Design review of a minibinder against an RNase III domain-containing protein

The target is an RNase III domain-containing protein from Endocarpon pusillum.

Target sequence: MHHPSMLPKVDHCQEILKYQFKDRDLCWEALQMAGSGVRSAGSRSIPNGNKRLAIVGDFVLDLILSKDWYDSGALEGTWDNIRQSVVSNAMLGRVGTSSDLVKCIELPNGQKQASSKMMATTVEAVIGAVYLDAGPTGLAAAGNVMQELGIEHGGHAI

Starting binder sequence: MSYIEKMDKYMREFLKLYDEVFDLEEIMKEDPKNPKIDKIFFKIKRKIEKIIEKFEKNGIKMLLKKAKKLFKKLIKMKKKFQ

The two are predicted to dock like this:
Amino acid sequence: MHHPSMLPKVDHCQEILKYQFKDRDLCWEALQMAGSGVRSAGSRSIPNGNKRLAIVGDFVLDLILSKDWYDSGALEGTWDNIRQSVVSNAMLGRVGTSSDLVKCIELPNGQKQASSKMMATTVEAVIGAVYLDAGPTGLAAAGNVMQELGIEHGGHAI
Amino acid sequence: MSYIEKMDKYMREFLKLYDEVFDLEEIMKEDPKNPKIDKIFFKIKRKIEKIIEKFEKNGIKMLLKKAKKLFKKLIKMKKKFQ
């Protein structure tokens, strides 16, 4: 059973990401802030909204950035600098806002505006959703979505 | 196996355990007297212990930190429920 906002918002999110979900309920789940009132996405119970998917996205971001770090020479002291420069709530929040994802999310009941933290969580959740949806090519798909959103790594710090 | 292929394989294995822990947490909240809780808890605990050993043996430090955090969450859930 589909929420009436689902198809327009999922369609718009897919356009922003340049990614077509095989399981559109995964995309819909990623758009749910905790407290939105949406309790399920397809057969999945989502009592905490997109928080599970945001954890997946956090891991995916770490893994993709760690490969870039590894390829750049893997200097032991540079990993923390790379990670902090890309995955901060402030950086991910700016990415979410500039990408127009704010128009796709379901806010908590009673809220009129998305916070920077909500946008950061949403960016993580959509990346997590893409990773899971794409299956064996999930890291490649998530990497492409990061590029579309303007999430870049700087390699190792000098 | 390449660095990224190895890490992705370990991460997918680990993410299944996250799902199991979150599913158990929902059972504990919704049906705290469910007689299957202890069986599910100890099965998950054993799986996390094994994956921690695997990550230590293979030097997977990034995922090891996350696995230890998940283990702490599982133990905290059990104490909170009881």
């Amino acid at each position: 059973m589909h929420h009436p906002s689902m198809l327009p918002k999922v369609d718009h999110c897919q356009e922003i990401l340049k990614y077509q979900f095989k399981d559109r309920d995964l995309c819909w789940e990623a758009l749910q802030m905790a407290g939105s009132g949406v309790r399920s996405a397809g057969s999945r119970s989502i009592p905490n909204g997109n928080k599970r998917l945001a954890i997946v996205g956090d891991f995916v971001l770490d893994l993709i950035l760690s490969k870039d770090w590894y390829d750049s020479g893997a200097l032991e002291g540079t990993w923390d600098n790379i990670r902090q420069s890309v995955v901060s709530n402030a950086m991910l929040g700016r990415v979410g806002t500039s990408s127009d994802l704010v128009k796709c999310i379901e806010l908590p009941n009673g809220q009129k505006q998305a916070s920077s933290k909500m946008m950061a969580t949403t960016v993580e959740a959509v990346i997590g959703a893409v990773y899971l949806d794409a299956g064996p090519t999930g890291l490649a798909a998530a990497g492409n979505v990061m590029q579309e959103l303007g999430i870049e790594h700087g390699g190792h710090a000098i | 196996m390449s660095y990224i292929e190895k890490m992705d394989k370990y991460m997918r294995e680990f993410l299944k355990l996250y799902d199991e822990v979150f599913d158990l947490e929902e059972i504990m909240k919704e049906d705290p007297k469910n007689p299957k809780i202890d069986k599910i808890f100890f099965k998950i605990k054993r799986k996390i212990e094994k994956i921690i050993e695997k990550f230590e043996k293979n030097g997977i430090k990034m995922l090891l930190k996350k696995a230890k955090k998940l283990f702490k969450k599982l133990i905290k859930m059990k104490k909170k429920f009881q």

Every structure and every effect on binding here is a model's prediction, not a measurement.

1. The first round makes M7Q and K61N in the binder. M7, in helix 1, rests against target L63, while K61, in helix 3, has no lasting contact with the target. Predicted binding is essentially unchanged, and the starting design stays as the parent sequence, the one that receives the next mutations. Q7 still meets target L63 and N61 stays out of the interface, suggesting that glutamine is long enough to stand in for methionine here.

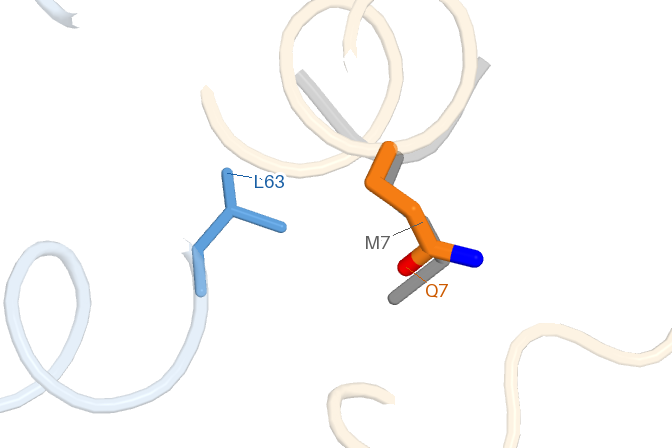
M7Q beside target L63, with the old side chain in gray, the new one in orange and the target in blue. Dashes in these pictures mark polar contacts in a single prediction; a bond that most other predictions lack is treated as absent in the text.

2. This round combines R12A, F22T and K66L. Binder R12 hydrogen-bonds to target Y131 and the G135 backbone, F22 lies against target R52 and I55, and K66 forms salt bridges with target D58 and D62 while leaning on F59. Predicted binding is greatly reduced. The binder shifts, A12 loses contact, T22 only grazes target P47 and N48, and L66 just reaches target I55. Losing the salt bridges is a plausible cause, although the three effects cannot be separated.

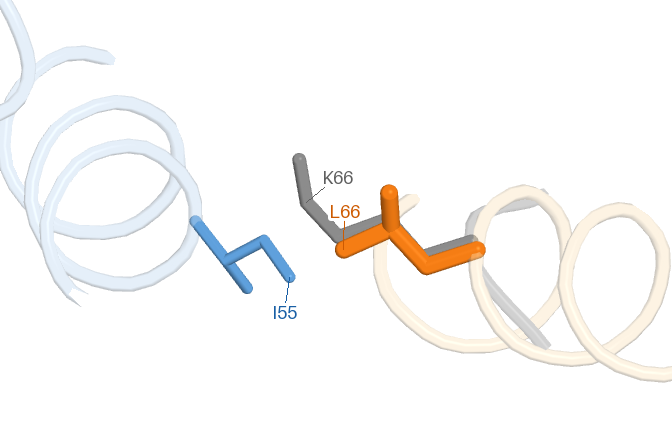
K66L near target I55, with the old binder overlaid on the new pose.

3. Next come D8E, R12M and K66L. Binder D8 and R12 both hydrogen-bond to target Y131, D8 also touches target L139, and K66 pairs with target D58 and D62. By the model, the variant is much less likely to bind. E8 keeps its hydrogen bond, but M12 offers only packing and leucine cannot form salt bridges. The binder moves, and its Y3 leaves target S66 and Y70. As in round 2, removing the two positive side chains may be responsible.

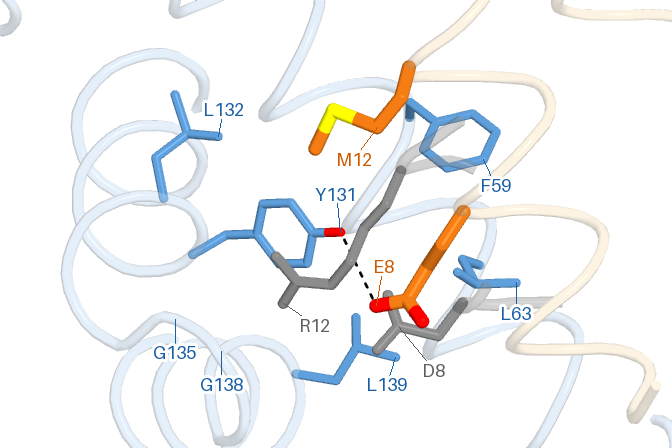
D8E and R12M among target residues including Y131, G135 and L139.

4. M11F is paired with F42Y. Binder M11 sits among target F59, V60, L63 and Y131, whereas F42, in helix 2, is outside the interface. The pair is predicted to diminish binding sharply. F11 gains target V56 and gives up target L63, while binder Y3 stops packing against target S66 and binder F22 leaves target I55. The rigid ring may fit poorly in this pose, or Y42 may disturb the binder's own fold.

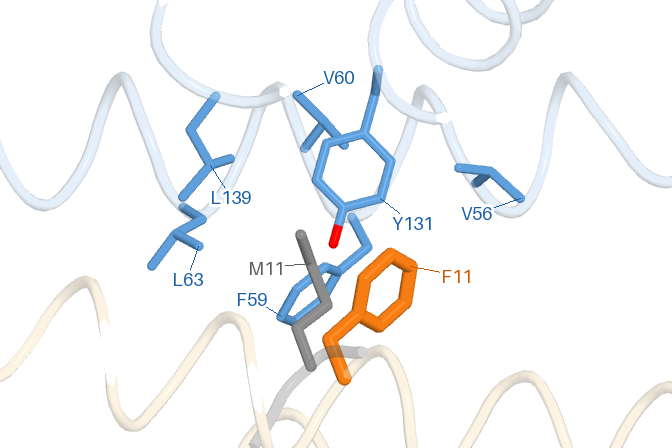
M11F with target V56, F59, V60, L63 and Y131.

5. The mutations are D8M, F22W and D23Q. Binder D8 hydrogen-bonds to target Y131, F22 covers target R52 and I55, and D23 forms a salt bridge with that same arginine. This design is predicted to bind far more weakly. M8 makes only glancing contacts, W22 keeps target R52 alone, and Q23 disengages. Binder M11 also loses much of its packing. Removing both acids probably loosens helix 1 at two well-separated points.

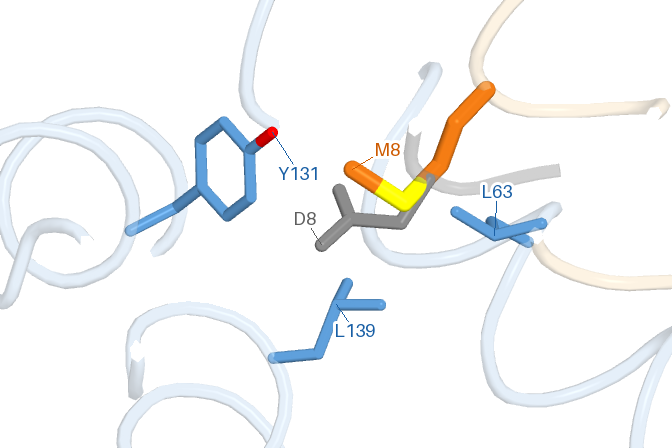
D8M next to target L63, Y131 and L139.

6. I4A and D8S shorten two side chains one helical turn apart. Binder I4 contacts target L63, K67 and L139, and D8 contacts target Y131 and L139. Predicted binding drops steeply, and the model cannot place the binder reliably. There are no new contacts to interpret, but alanine likely covers too little hydrophobic surface, and serine may fall short of the target tyrosine.

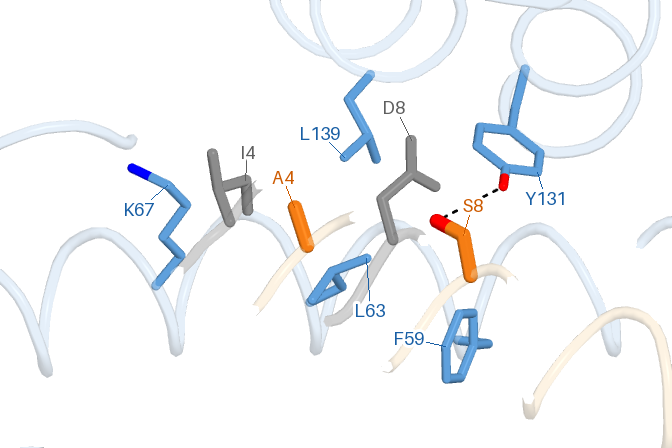
I4A and D8S with target L63, K67, Y131 and L139.

7. This round tries M11E and D23R. Binder M11 occupies the hydrophobic patch around target F59 and V60, and D23 pairs with target R52. The model finds binding far less likely and gives no dependable arrangement for the complex. Either mutation could explain this, since burying glutamate among nonpolar groups is costly and an arginine at position 23 could repel target R52.

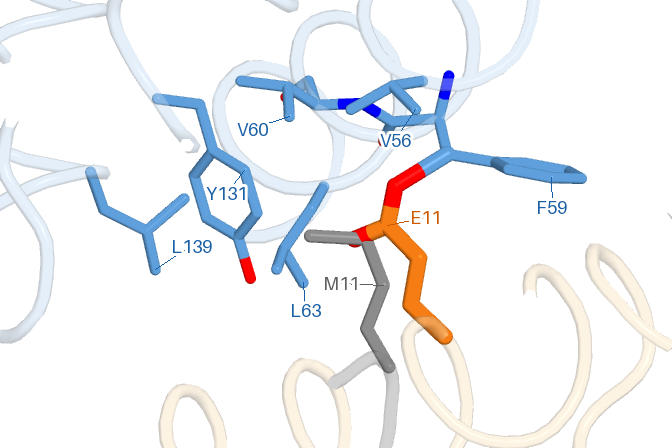
M11E among target V56, F59, V60, L63 and Y131.

8. F14A, L15W and E26K all fall in helix 1. Binder F14 touches target F59, L15 touches target V56 and F59, and E26 brushes target P47 and N48 in a loop. The outcome is a large reduction in predicted binding. A14 still reaches target F59, but W15 leaves it to lie against target V56, Y131 and L132, and K26 skims target S45. Thinner coverage of target F59 may contribute, even though binder L63 now meets that ring.

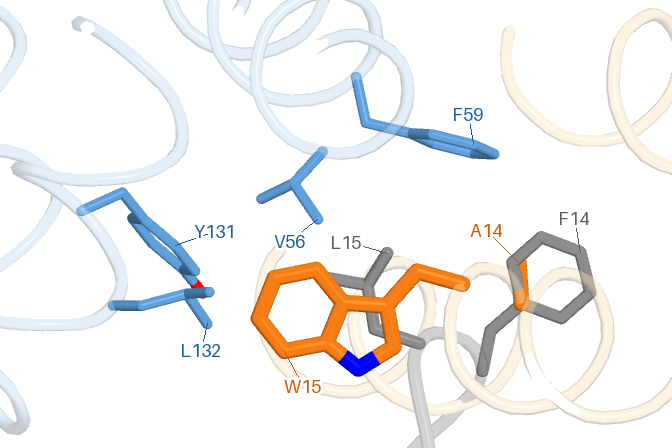
L15W and F14A with target V56, F59, Y131 and L132.

9. The binder takes I4Y, D8Y and M11I. Its I4 and D8 both touch target L139, D8 hydrogen-bonds to target Y131, and M11 spans target F59, V60, L63 and Y131. Much weaker binding is predicted, with no trustworthy pose. Two tyrosines may crowd the surface around target L139, and branched isoleucine may lack the reach of methionine.

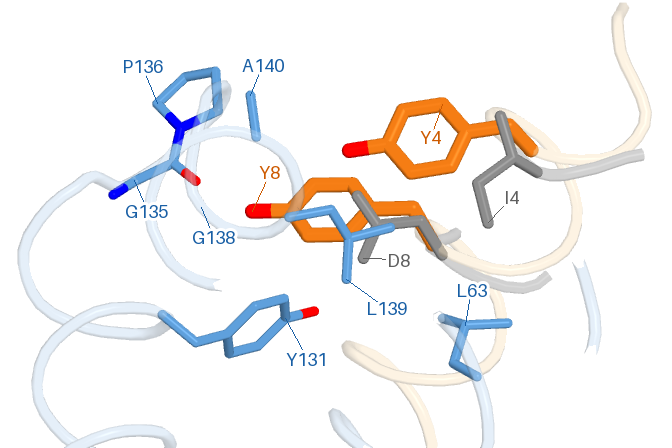
I4Y and D8Y near target L63, Y131 and L139, with the variant overlaid on the parent's pose.

10. D8E is combined with M62F. Binder D8 contacts target Y131 and L139, and M62, in helix 3, lies against target D62 and L63. Predicted binding is improved, and both mutations enter the parent sequence. E8 keeps the hydrogen bond to target Y131 and adds packing against that ring and target L63. F62 rests on target D62 and S66, while binder R12 loses its bond to the target G135 backbone. The longer acid and the broad ring may each fill space better, but neither is tested alone.

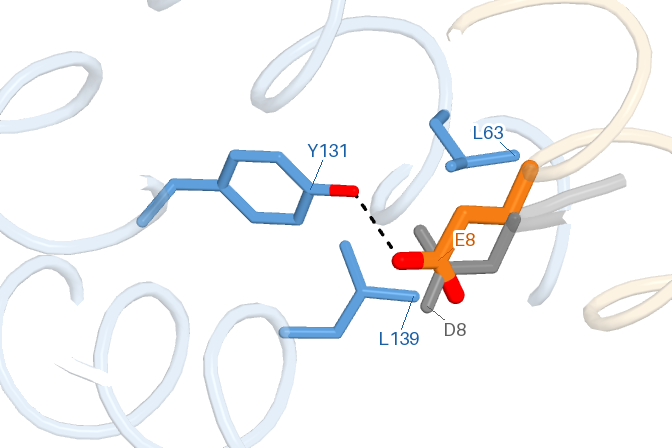
D8E beside target L63, Y131 and L139.

11. The new parent sequence receives E8K, M11Y and K66R. Binder E8 hydrogen-bonds to target Y131, M11 fills the hydrophobic patch, and K66 bridges target D58 and D62, close to the like charge of target R83. Together they are predicted to diminish binding greatly, and the binder's placement becomes uncertain. Possible causes are the reversed charge at position 8, a buried hydroxyl at 11, and a bulkier cation near target R83.

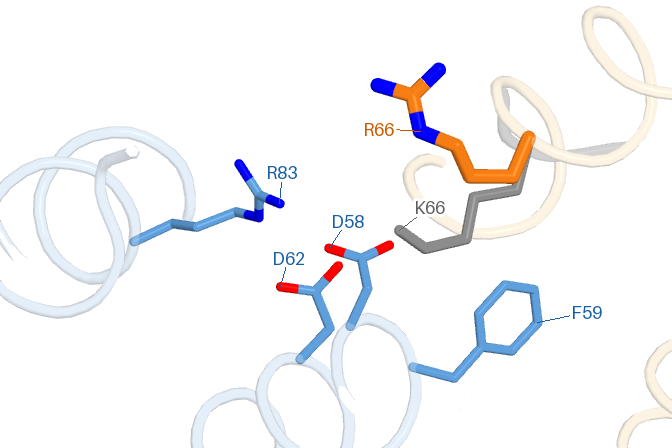
K66R with target D58, F59, D62 and R83, with the variant superimposed on the parent's pose.

12. This round makes K29N, L63A and K66V. Binder K29 lightly touches target N48, binder L63 rests on target F59, and K66 pairs with target D58 and D62. The variant is predicted to bind much more weakly. A63 still meets target F59, but N29 makes no regular contact and V66 only grazes target D58 and F59 as the binder shifts. Once more, the missing salt bridges are a likely factor.

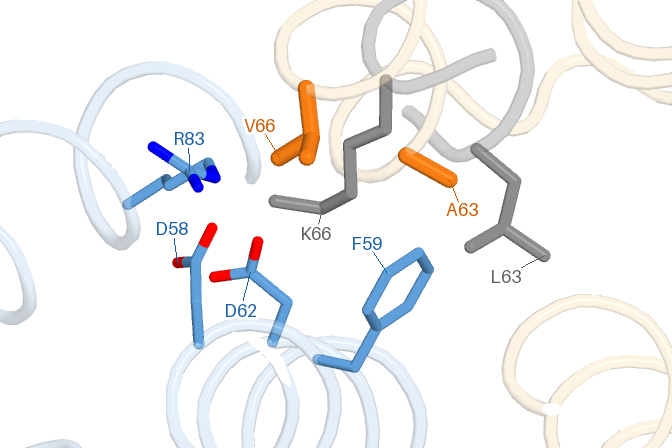
K66V and L63A facing target D58, F59, D62 and R83.

13. I4M, E8K and K66E come together. Binder I4 and E8 share target L63 and L139, E8 also bonds to target Y131, and K66 engages the target's two aspartates. By the model, binding is far less likely, and no pose is convincing. A glutamate facing target D58 and D62 should be repelled, and a lysine at position 8 cannot accept a hydrogen bond from the tyrosine. The effect of I4M is hidden among these changes.

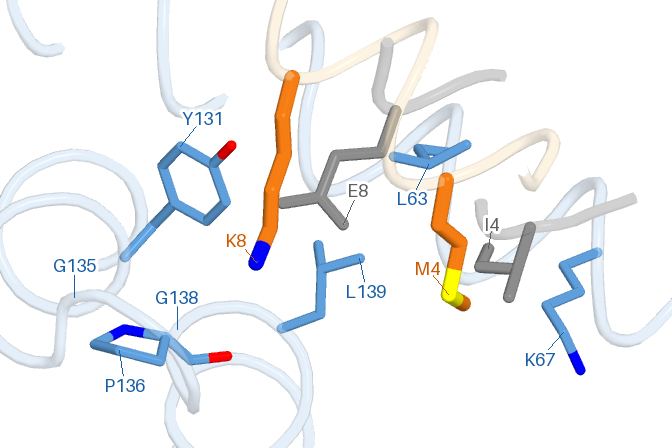
I4M and E8K near target L63, K67, Y131 and L139.

14. The mutations are Y3S, Y18L and E26R. Binder Y3 hydrogen-bonds to target S66 and lies along target K67 and Y70, Y18 covers target I55 and F59, and E26 touches target P47. Predicted binding is strongly reduced, and the model does not settle on a complex. Removing two aromatic rings probably sacrifices too much buried surface, though the charge reversal could also matter.

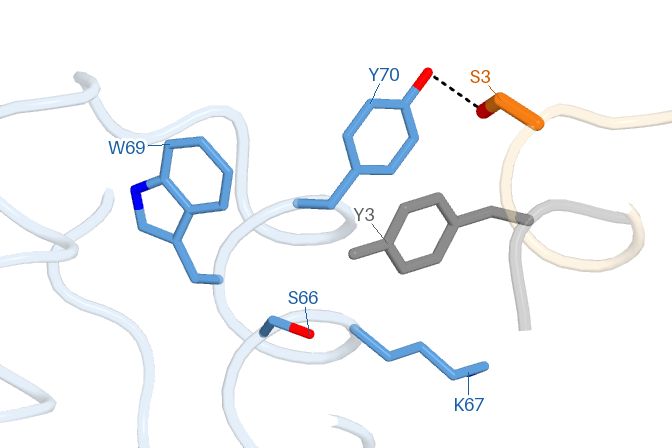
Y3S beside target S66, K67, W69 and Y70.

15. Next are R12S, F22V and E26I. Binder R12 hydrogen-bonds to target Y131, F22 lies on target R52 and I55, and E26 meets target P47. Predicted binding is reduced, though less severely than in the preceding round. S12 and I26 lose contact, and V22 just brushes target P47 and N48. The binder shifts, bringing its M7 onto target F59 and its M11 onto target V56, which apparently does not make up for the lost contacts.

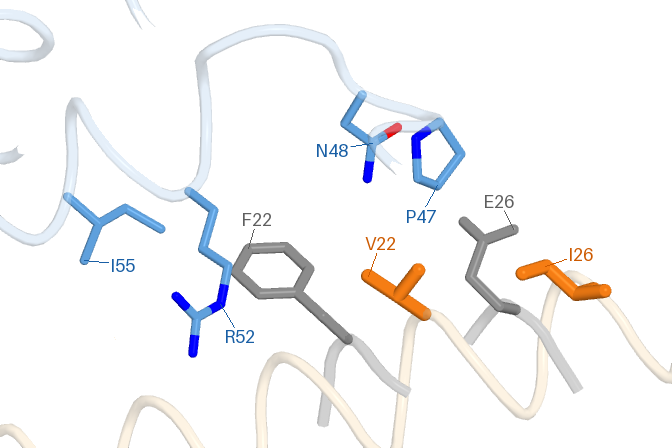
F22V and E26I with target P47, N48, R52 and I55.

16. I4V is paired with M11F. Binder I4 touches target L63, K67 and L139, and M11 touches target F59, V60, L63 and Y131. Predicted binding is about the same, so the parent sequence stays. V4 keeps the same partners, while the binder shifts and F11 settles on target I55, V56 and F59. Binder Y3, M7 and L15 gain packing as E8 loses it, which may be an even trade. This repositioning, absent in round 4, may be what accommodates the ring.

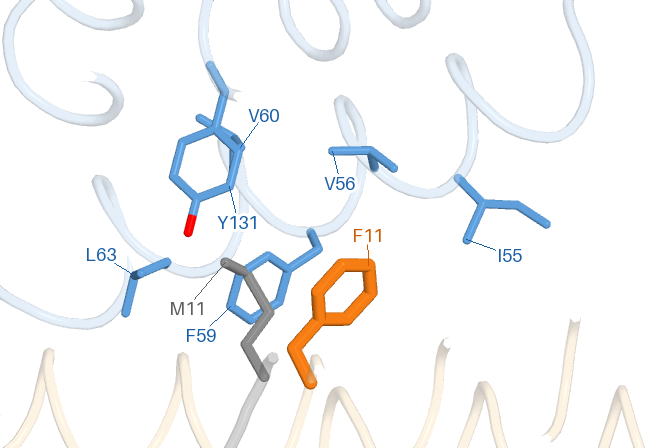
M11F among target I55, V56, F59, V60, L63 and Y131.

17. M11F now comes with F71Y. Binder M11 sits in the patch around target F59, and F71, in helix 3, has no regular target contact. The model predicts no real change in binding, and neither mutation is kept. Y71 stays off the interface, and F11 again lands on target I55, V56 and F59, with similar gains and losses nearby. As the only mutation shared with round 16, M11F probably drives the shift.

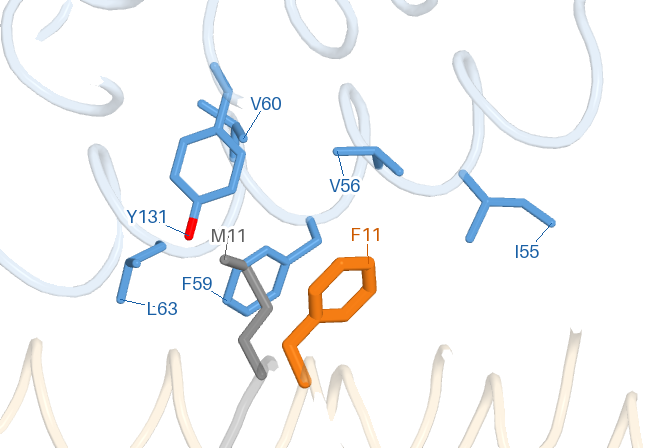
M11F with target I55, V56, F59 and their neighbors.

18. This round makes M11K, F22H and K66S. Binder M11 contacts the hydrophobic patch, F22 contacts target R52 and I55, and K66 pairs with target D58 and D62. The set is predicted to diminish binding heavily, leaving no reliable pose. Like glutamate in round 7, lysine at position 11 would bring a charge onto nonpolar surface, and serine cannot replace the salt bridges.

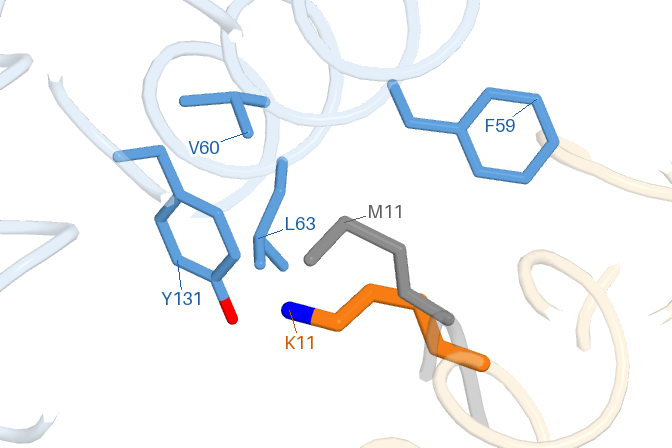
M11K near target F59, V60, L63 and Y131, with the variant overlaid on the parent's pose.

19. I4V, M11F and F22T are combined. Binder I4 rests on target L63, K67 and L139, M11 on the patch around target F59, and F22 on target R52 and I55. The combination is predicted to boost binding and becomes the parent sequence. V4 keeps its partners, F11 takes target I55, V56 and F59 in a shifted pose, and T22 only skims target P47 and N48. F22T is the sole difference from round 16, so it appears to help in this background, although its faint contacts do not explain why. A smaller residue may suit the pose adopted with F11, since shrinking position 22 alongside M11 and other mutations accompanies reduced predicted binding in rounds 2 and 15.

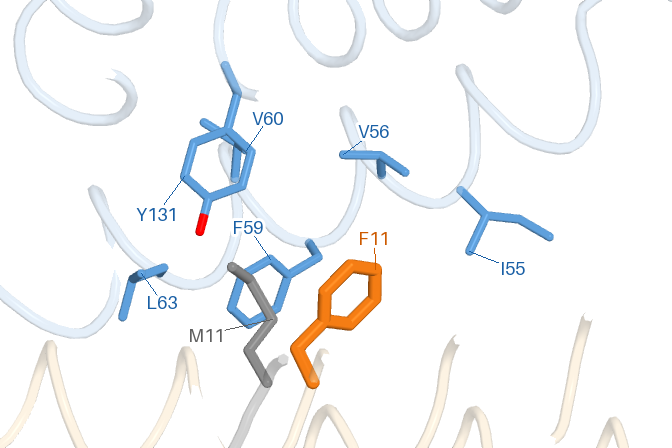
M11F against target I55, V56 and F59, with V60, L63 and Y131 also drawn.

The best design overall comes from round 19. It carries I4V, D8E, M11F, F22T and M62F, and is predicted to bind far more tightly than the starting design, with a confidently modelled interface.

Final binder sequence: MSYVEKMEKYFREFLKLYDEVTDLEEIMKEDPKNPKIDKIFFKIKRKIEKIIEKFEKNGIKFLLKKAKKLFKKLIKMKKKFQ

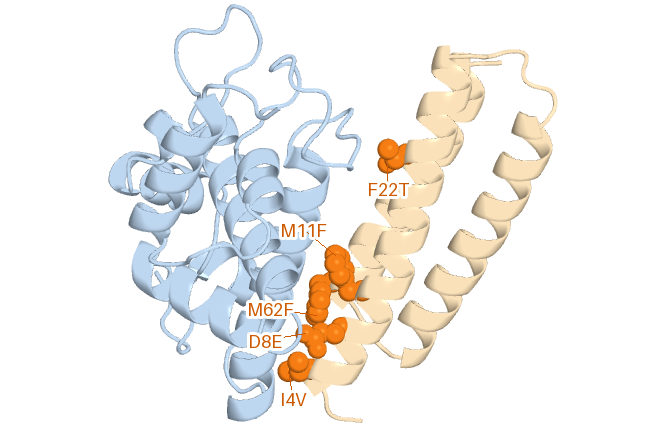
The whole final complex, with the target in pale blue, the binder in pale orange and the side chains that differ from the start as orange spheres.

The predictions favor a binder that covers the target's hydrophobic helical surface at I55, V56, F59 and L63. Binder M7, F11, L15 and Y18 do this from helix 1, while binder F62 and L63 close in on target F59 from helix 3. Position 11 suits methionine or, with the appropriate accompanying mutations, phenylalanine, which does best with a small threonine at 22. Near the binder's N-terminus, the model favors a tyrosine at 3 to hydrogen-bond with target S66, and valine or isoleucine at 4 against target L63, K67 and L139.

Around that core, the predictions favor an acid at binder position 8 for target Y131, and a lysine at 66 for target D58 and D62. Every variant that replaces this lysine, even with arginine, has much weaker predicted binding, though each carries other mutations too. Target R52 also takes an acidic partner, binder D23 at the start and D19 in the final pose.

The changes to avoid, all inferred from combined mutations, are a charge at binder position 11, loss of the acid at 8 or the lysine at 66, and shrinking the tyrosines at 3 and 18. Because the binder can slide across this surface, the predicted value of a side chain depends on the rest of the sequence and is best judged together with the pose it produces.